# Fitting a nanobody to a coral helix-turn-helix domain

The target is a helicase helix-turn-helix domain-containing protein from the coral Paramuricea clavata, possibly just one domain of the full protein.

Target sequence: MTSVKPNDVHVKGKNIQALKAPYSPNRPSPKKIEAMKIFIKQQLCSFETIARMLNVAIATAEVYTIDGYCSGAPVSYKDLALKLNLGAEDMDVIASQLQKDNDGLRIVQDALKNTYSYNQIRLVLAAMIRGEM

Starting nanobody: QVQLQESGGGLVQAGGSLRLSCAASGTISNVFVMGWYRQAPGKQREWVAGIFDDGDTYYADFVKGRFTISRDNAKNTVFLQMNSLKPEDTAVYYCNRWTFGGPVTPGPWGKGTQVTVSS

The two are predicted to dock like this:
């Protein structure tokens, strides 16, 4: 039985470059590290709770955790999808667009008429590359 | 670049114990988490346990209480002590790491170490 592997996903070409880890080769900021640790340990923890614990904006907590997932962190995309208000139909719509030839995630966002945020699209793309959806 | 070597698997009767080892070599300064995955035939690879660079640990719900992850004080080797083993723990066990700036995919995967629990 053949399964979808990360290397078999059409998006690994041009679109995979948008998922390159946002970190320098050195350690990320202390708040980013702590956000990722909180989420890895307490995957039911909301972005609002992480933001409050670290005294950052909710959007910043979201970026920190999505960046972690996009850098291979050992967490479930399904927990992140719930937190981003992505249902199964939303993920299918995004995945279908991502399988087309796109010149980057802005083109994907435009094709979906800005229905989804950059981080929602990044999550689905990373899950596809990881072979988790 | 980090190289990982799994060892310590084997055949054991239900209720028995095994201790898996993961020796790391190469550049480990940016390794944030080291840990264990397992894959049984016909199943997806699943996360088992992890240890952070500061020593904090966490476990998948299905193995909590039976397995203990630890690290050598020299910090280049991670261990998984597996107690009260059940036939459903039979799998190939892989270690892996999560690094800052690492790839999206939690890999590459080594050969792993086979754990077989007979009833």
């Amino acid at each position: 039985m053949t399964s979808v592997k990360p290397n078999d996903v059409h998006v690994k070409g041009k679109n995979i470059q948008a998922l390159k880890a946002p970190y320098s080769p050195n350690r990320p900021s202390p708040k980013k590290i702590e956000a990722m640790k909180i989420f890895i340990k307490q995957q039911l923890c909301s972005f609002e709770t992480i933001a409050r614990m670290l005294n950052v904006a909710i959007a910043t907590a979201e970026v920190y955790t999505i960046d972690g997932y996009c850098s291979g962190a050992p967490v479930s995309y399904k927990d992140l999808a719930l937190k981003l208000n992505l249902g199964a139909e939303d993920m299918d719509v995004i995945a279908s667009q991502l399988q087309k030839d796109n010149d980057g995630l802005r083109i994907v966002q435009d094709a979906l008429k800005n229905t989804y945020s950059y981080n929602q699209i990044r999550l689905v793309l990373a899950a596809m590359i990881r072979g988790e959806m | 670049q980090v190289q990982l070597q799994e060892s310590g698997g084997g055949l054991v009767q239900a209720g028995g114990s095994l201790r898996l080892s993961c020796a790391a070599s190469g550049t480990i300064s940016n390794v944030f988490v080291m840990g264990w995955y397992r894959q049984a035939p016909g199943k997806q690879r699943e996360w088992v346990a992890g240890i952070f660079d500061d020593g904090d640990t966490y476990y998948a719900d299905f193995v909590k209480g039976r397995f203990t992850i630890s690290r050598d004080n020299a910090k280049n080797t991670v261990f998984l002590q597996m107690n009260s083993l059940k036939p459903e723990d039979t799998a190939v066990y892989y270690c892996n790491r999560w690094t800052f700036g690492g790839p999206v995919t939690p890999g590459p995967w080594g050969k792993g170490t086979q754990v077989t629990v007979s009833s």

The site combines a lysine-rich helical face (Ile33, Lys37, Ile40, Lys41), the stretch from Cys70 to Pro74, and a late helix carrying Ile129 and Arg130. The nanobody begins with its CDR1 and CDR2 loops on the first face and CDR3 reaching across to the others. Residues are numbered sequentially along each chain, not by an antibody scheme.

Every structure and every effect on binding here is a computational prediction, not a measurement. Each variant is compared with the parent sequence, the best design up to that point.

## 1. Positions 99 and 103

What happens on swapping the binder's threonine 99 to serine and proline 103 to phenylalanine? Thr99 grazes target Ser71, and Pro103 makes a backbone hydrogen bond with target Gly72.

The pair is predicted to be harmless but no help, so the parent sequence stays. Ser99 still grazes Ser71, while Phe103 lies against target Lys20, Cys70 and Ile129. The new packing may simply offset the lost hydrogen bond.

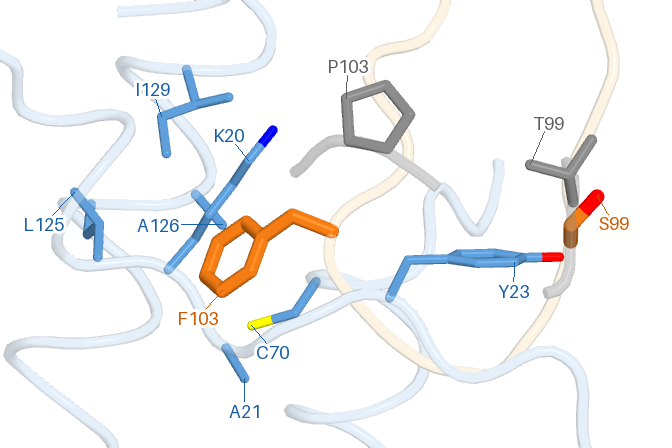
Proline 103 to phenylalanine and threonine 99 to serine near target Lys20, Cys70 and Ile129, with the old binder overlaid on the new pose (old side chains gray, new orange, target blue). Throughout, dashed lines are the polar contacts of just the one model drawn; the text counts only contacts that most of the models share.

## 2. Positions 33 and 103

What if proline 103 to phenylalanine comes with valine 33 to asparagine instead? The binder's Val33 has no lasting target contact, and Pro103 bonds to the target's Gly72 backbone.

Binding is predicted to improve greatly, and this becomes the parent sequence. Phe103 rests on target Lys20, and the nanobody shifts: its framework Tyr37 and Arg45 now hydrogen-bond to the backbones of target Gly72 and Arg130. Asn33 makes no steady contact, so any effect it has is probably indirect. Phe103 brought no gain in variant 1, which points to Asn33 or the combination.

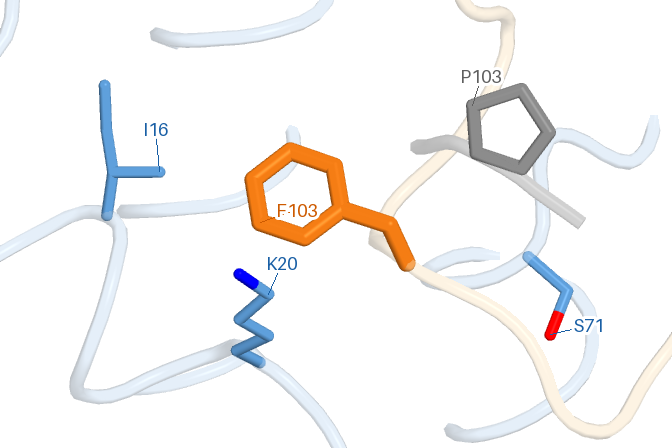
Proline 103 to phenylalanine, with target Ile16, Lys20 and Ser71.

## 3. Positions 52 and 98

How does the binder respond to phenylalanine 52 to tyrosine and tryptophan 98 to aspartate? Phe52 lies on target Lys37 and Ile40, and Trp98 covers target Gly72, Ala73 and Pro74.

This variant ranks far worse and is dropped. The model finds no reliable placement for it. Replacing a broad ring with a small charge on a nonpolar surface is a plausible cause, though the added hydroxyl at 52 may contribute.

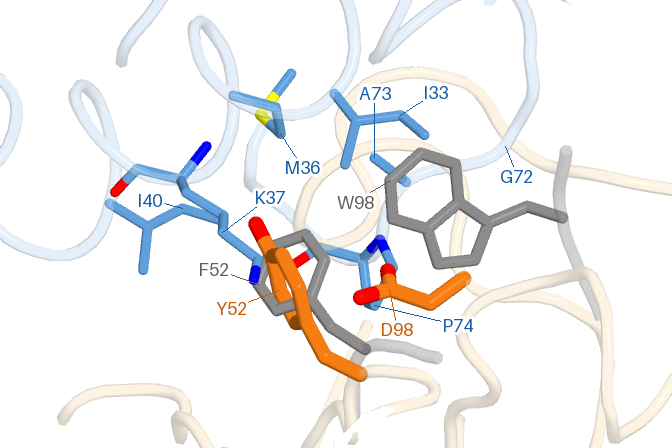
Phenylalanine 52 to tyrosine and tryptophan 98 to aspartate, overlaid on the earlier pose near target Lys37, Ile40 and Pro74.

## 4. Positions 101 and 105

Next come glycine 101 to serine and threonine 105 to valine: what do they do? The binder's Gly101 has no consistent partner, while Thr105 makes backbone hydrogen bonds with target Cys70 and Gly72.

They are predicted to stabilize the complex, and both are carried forward. Each new residue brushes target Ser71, and the backbones of binder Thr99 and Phe100 gain hydrogen bonds to target Ser71 and Lys32. The benefit may come from how the whole loop settles, since serine is less flexible than glycine.

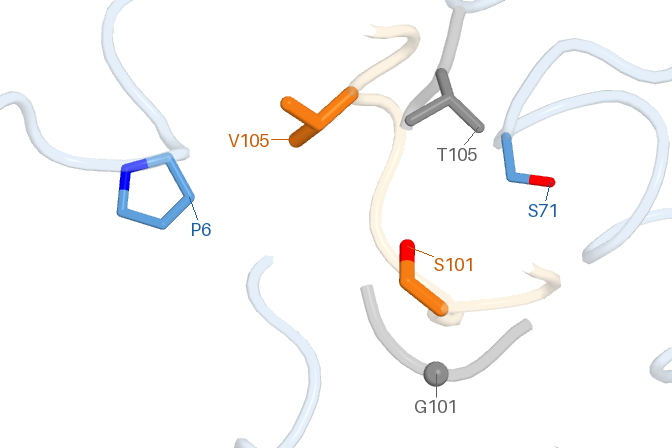
Threonine 105 to valine and glycine 101 to serine near target Pro6 and Ser71, with the old binder overlaid on the new pose.

## 5. Positions 56 and 97

What follows from aspartate 56 to leucine and arginine 97 to phenylalanine? The binder's Asp56 forms a salt bridge with target Lys41, and Arg97 lightly touches target Ser71.

The variant is much less likely to bind, by the model, and is set aside. Leu56 leans on Lys41 but cannot pair with its charge, and Phe97 finds no steady partner. The pose moves, breaking the bond from binder Tyr37 to target Gly72. Losing the salt bridge probably hurts, but either swap could cause the shift.

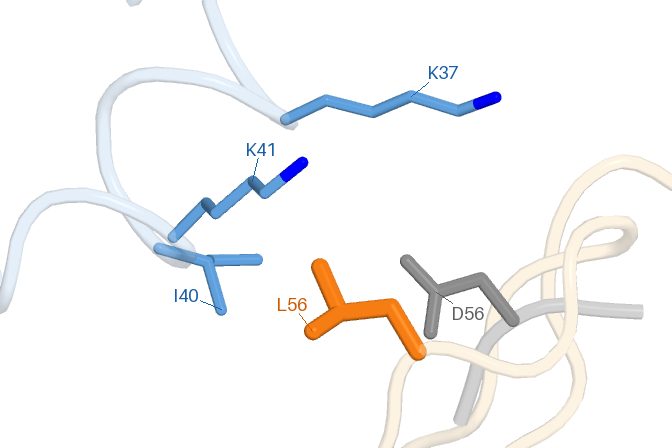
Aspartate 56 to leucine, with target Lys37, Ile40 and Lys41.

## 6. Positions 103 and 105

What about two reversals, phenylalanine 103 to proline and valine 105 to threonine? The binder's Phe103 now sits against target Leu19, Lys20 and Ala21, and Val105 skims target Cys70 and Ser71.

The ranking hardly moves, and the parent sequence stands. Pro103 contacts Ala21, and Thr105 regains its backbone bond to Cys70. Unless their effects cancel, this suggests that Asn33 and Ser101 matter more to the earlier gains.

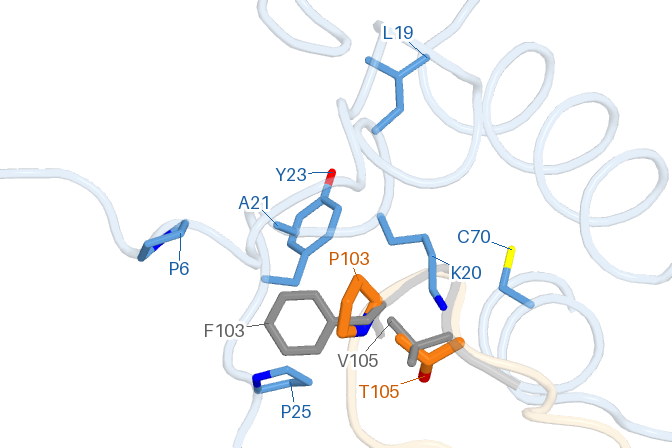
Phenylalanine 103 to proline and valine 105 to threonine, with target Leu19, Lys20, Ala21 and Cys70.

## 7. Positions 98 and 104

How do tryptophan 98 to isoleucine and valine 104 to isoleucine fare? The binder's Trp98 spans target Ser71 to Pro74, and Val104 nestles against target Leu125, Ala126 and Ile129.

They are predicted to impair binding severely and are discarded. Ile98 keeps Gly72 to Pro74, but Ile104 leaves the late helix for target Tyr23 and Ser24, and binder Phe52 loses target Met36 and Ile40. Greasiness alone seems insufficient: position 98 may need breadth, and position 104 may have little spare room.

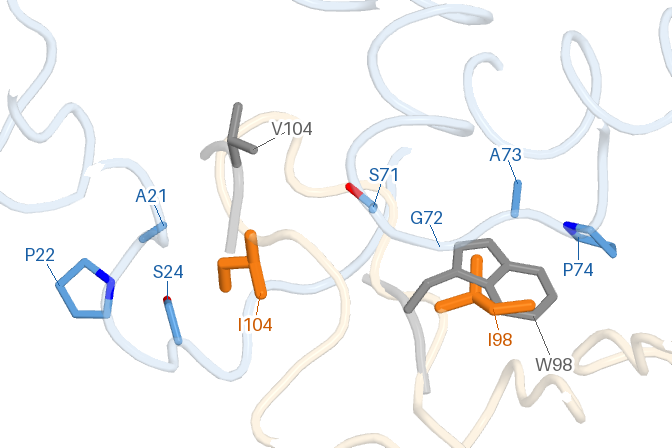
Valine 104 and tryptophan 98 each to isoleucine near target Ser24 and Ser71 to Pro74, with the old binder overlaid on the new pose.

## 8. Positions 103 and 104

Consider phenylalanine 103 to glycine with valine 104 to leucine: what changes? Binder Phe103 contacts target Leu19 to Ala21, while Val104 sits on the target's late helix.

This variant ranks worse and is not kept. Gly103 makes only glancing contacts, and Leu104 moves to target Leu19 and Cys70. Both larger residues tried at 104 leave the helix, suggesting that valine fits it better, although glycine could also loosen the loop.

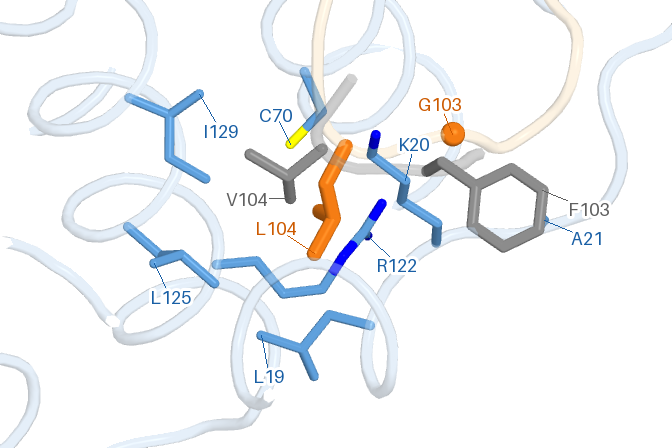
Valine 104 to leucine and phenylalanine 103 to glycine, with target Leu19, Cys70, Leu125 and Ile129.

## 9. Positions 50, 53, 99 and 102

What results from glycine 50 to arginine, aspartate 53 to lysine, threonine 99 to tyrosine and glycine 102 to aspartate? Binder Gly50 grazes target Pro74, and Asp53 grazes target Arg27 and Ile33. The backbones of binder Thr99 and Gly102 bond to target Ser71 and Arg122.

The set is predicted to be very harmful and is rejected. No trustworthy pose emerges. Added positive charge near a basic face and crowding where the glycines sat are both possible reasons.

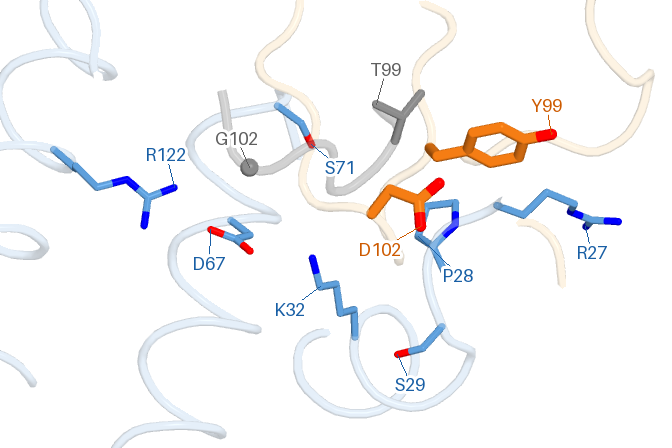
Glycine 102 to aspartate and threonine 99 to tyrosine, overlaid on the earlier pose near target Lys32, Ser71 and Arg122.

## 10. Positions 30, 35, 50 and 103

How does the complex take asparagine 30 to aspartate, glycine 35 to methionine, glycine 50 to tryptophan and phenylalanine 103 to isoleucine? Binder Asn30 rests on target Arg27, both glycines skim target Pro74, and Phe103 meets target Leu19 to Ala21.

The swaps are predicted to destabilize it greatly, so the parent sequence remains. Asp30 and Ile103 touch the target only lightly. Met35 and Trp50 press on Pro74, the pose shifts, and binder Tyr37 loses target Gly72 and Pro74. The new bulk probably displaces the framework.

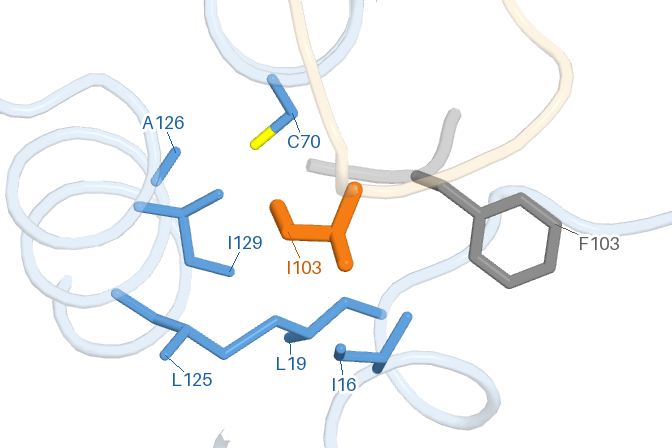
Phenylalanine 103 to isoleucine near target Ile16, Leu19 and Cys70, with the old binder overlaid on the new pose.

## 11. Positions 58, 97, 99 and 102

What comes of tyrosine 58 to aspartate, arginine 97 to glutamine, threonine 99 to tyrosine and glycine 102 to histidine? Binder Tyr58 lies on target Ile40 and Pro74 and hydrogen-bonds to the latter's backbone. Binder Arg97 brushes target Ser71, while Thr99 and Gly102 bond to target Ser71 and Arg122.

By the model, binding becomes far less likely, and nothing is retained. The placement is too uncertain to read contacts. As in variant 9, enlarging 99 and 102 may obstruct their backbone bonds, and losing the ring at 58 could add to the cost.

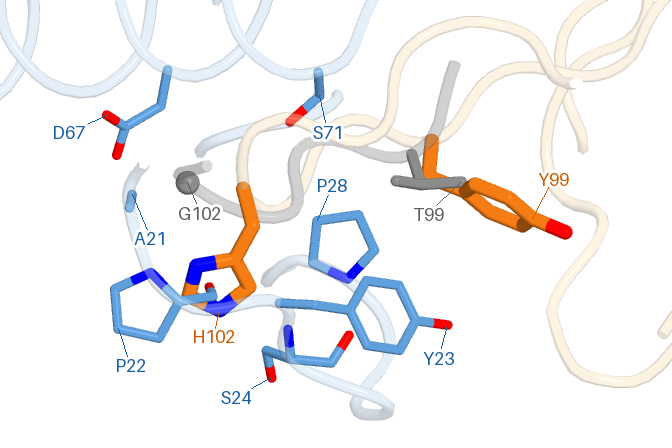
Threonine 99 to tyrosine and glycine 102 to histidine, with target Tyr23, Pro28, Asp67 and Ser71.

## 12. Positions 30, 33, 99 and 103

What is the effect of asparagine 30 to serine, asparagine 33 to valine, threonine 99 to glycine and phenylalanine 103 to glycine? On the target, Asn30 contacts Arg27, Asn33 grazes Ile33, Thr99 bonds to Ser71, and Phe103 covers Leu19 to Ala21.

The variant ranks far below the parent sequence and is abandoned. Ser30 and Val33 have no steady partners, Gly99 keeps a bond to Ser71, and Gly103 just reaches target Tyr23. The pose shifts, and binder Tyr37, Gln44 and Arg45 lose contacts. This fits a role for Asn33 in seating the framework, without isolating it.

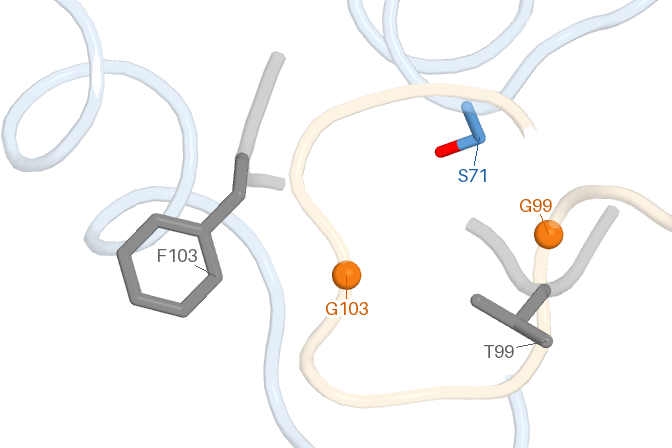
Phenylalanine 103 and threonine 99 each to glycine, with target Ser71 and the old binder overlaid on the new pose.

## 13. Positions 53 and 103

Where do aspartate 53 to glutamate and phenylalanine 103 to tyrosine lead? Binder Asp53 lightly meets target Arg27 and Ile33, and Phe103 rests on target Leu19 to Ala21.

Predicted binding is about unchanged, and the parent sequence stays. Glu53 still grazes Ile33, while Tyr103 only brushes target Cys70 and Ser71. The ring's packing on Leu19 to Ala21 again appears dispensable.

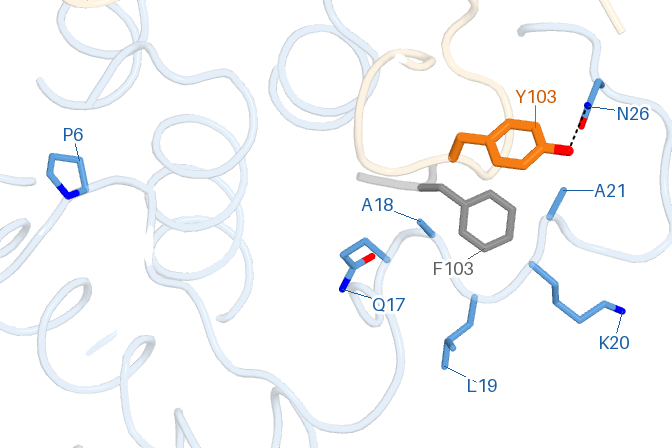
Phenylalanine 103 to tyrosine, with target Gln17 to Ala21.

## 14. Positions 35, 52, 53 and 58

What do glycine 35 to glutamate, phenylalanine 52 to tyrosine, aspartate 53 to isoleucine and tyrosine 58 to valine do together? Binder Phe52 lies across target Ile33, Met36, Lys37 and Ile40, with Asp53 near target Arg27. Binder Tyr58 holds target Ile40 and Pro74, and Gly35 skims that proline.

They are predicted to impair binding badly and are left behind. No dependable pose is found. A charge beside Pro74 and altered rings along the helical face are each plausible causes.

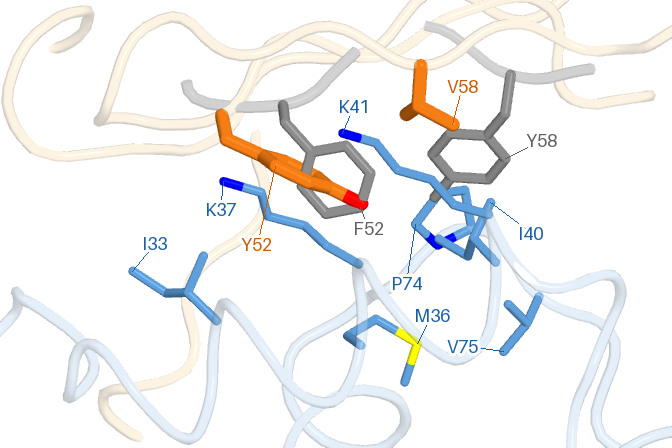
Phenylalanine 52 to tyrosine and tyrosine 58 to valine, with target Ile33, Lys37, Ile40 and Pro74.

## 15. Positions 99, 100, 106 and 107

How does the binder fare with threonine 99 to glycine, phenylalanine 100 to glutamate, proline 106 to isoleucine and glycine 107 to asparagine? Thr99 bonds to target Ser71, and Phe100 contacts target Pro28, Lys32, Ile33, Met36 and Gly68. Pro106 rests on target Arg130, and Gly107 has no regular partner.

The set is predicted to be helpful and is adopted. Gly99 keeps the Ser71 bond, Glu100 only grazes the target, and Asn107 makes no steady contact. Ile106 spreads over target Ser71, Ile129 and Arg130, while binder Phe103 now reaches target Arg122 and Leu125. A better grip on the late helix may outweigh the lost ring, though no single swap can be credited.

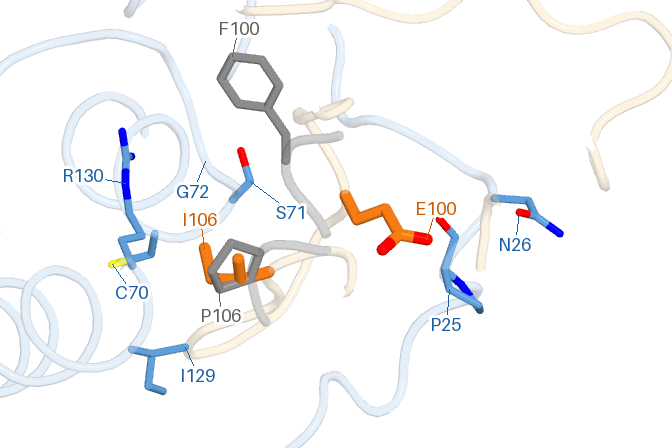
Phenylalanine 100 to glutamate and proline 106 to isoleucine, with target Pro25, Asn26, Ser71, Ile129 and Arg130.

## The resulting design

Variant 15 is the best overall, ranking far better than the start with a confidently predicted interface. It carries the swaps from variants 2, 4 and 15.

Final nanobody: QVQLQESGGGLVQAGGSLRLSCAASGTISNVFNMGWYRQAPGKQREWVAGIFDDGDTYYADFVKGRFTISRDNAKNTVFLQMNSLKPEDTAVYYCNRWGESGFVVINPWGKGTQVTVSS

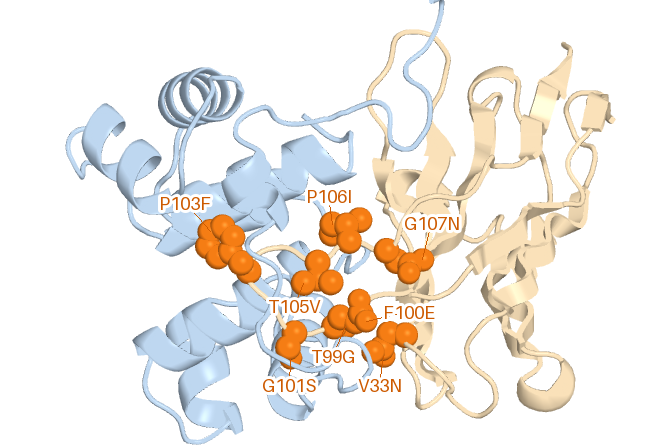
The whole final complex, with the target pale blue, the binder pale orange and side chains that differ from the start as orange spheres.

## What this target wants from a binder

Most swaps come in groups, so these preferences are inferences. On the target's helical face, the predictions favor binder Phe52 against Ile33 and Lys37, with acidic binder residues at 54 and 56 pairing with Lys37 and Lys41. Around target Gly72 to Pro74, they favor the binder's aromatic Tyr37, Trp47, Tyr58 and Trp98, with glycines at 35 and 50 leaving room.

On the target's late helix, the favored side chains are a compact valine at binder position 104 and isoleucine at 106, with framework Arg45 bonding to the backbone at the helix end. Small residues at binder positions 99 and 102 accompany backbone bonds to target Ser71 and Arg122. Binder Asn33 and Ser101 look worth keeping, while position 103 appears to tolerate phenylalanine, tyrosine or proline, and position 100 need not be aromatic.

The predictions disfavor variants that add bulk at binder positions 35, 50, 99, 102 or 104, remove the rings at 58 or 98, put tyrosine at 52 or glycine at 103, or strip negative charge from the surface facing the target's lysines.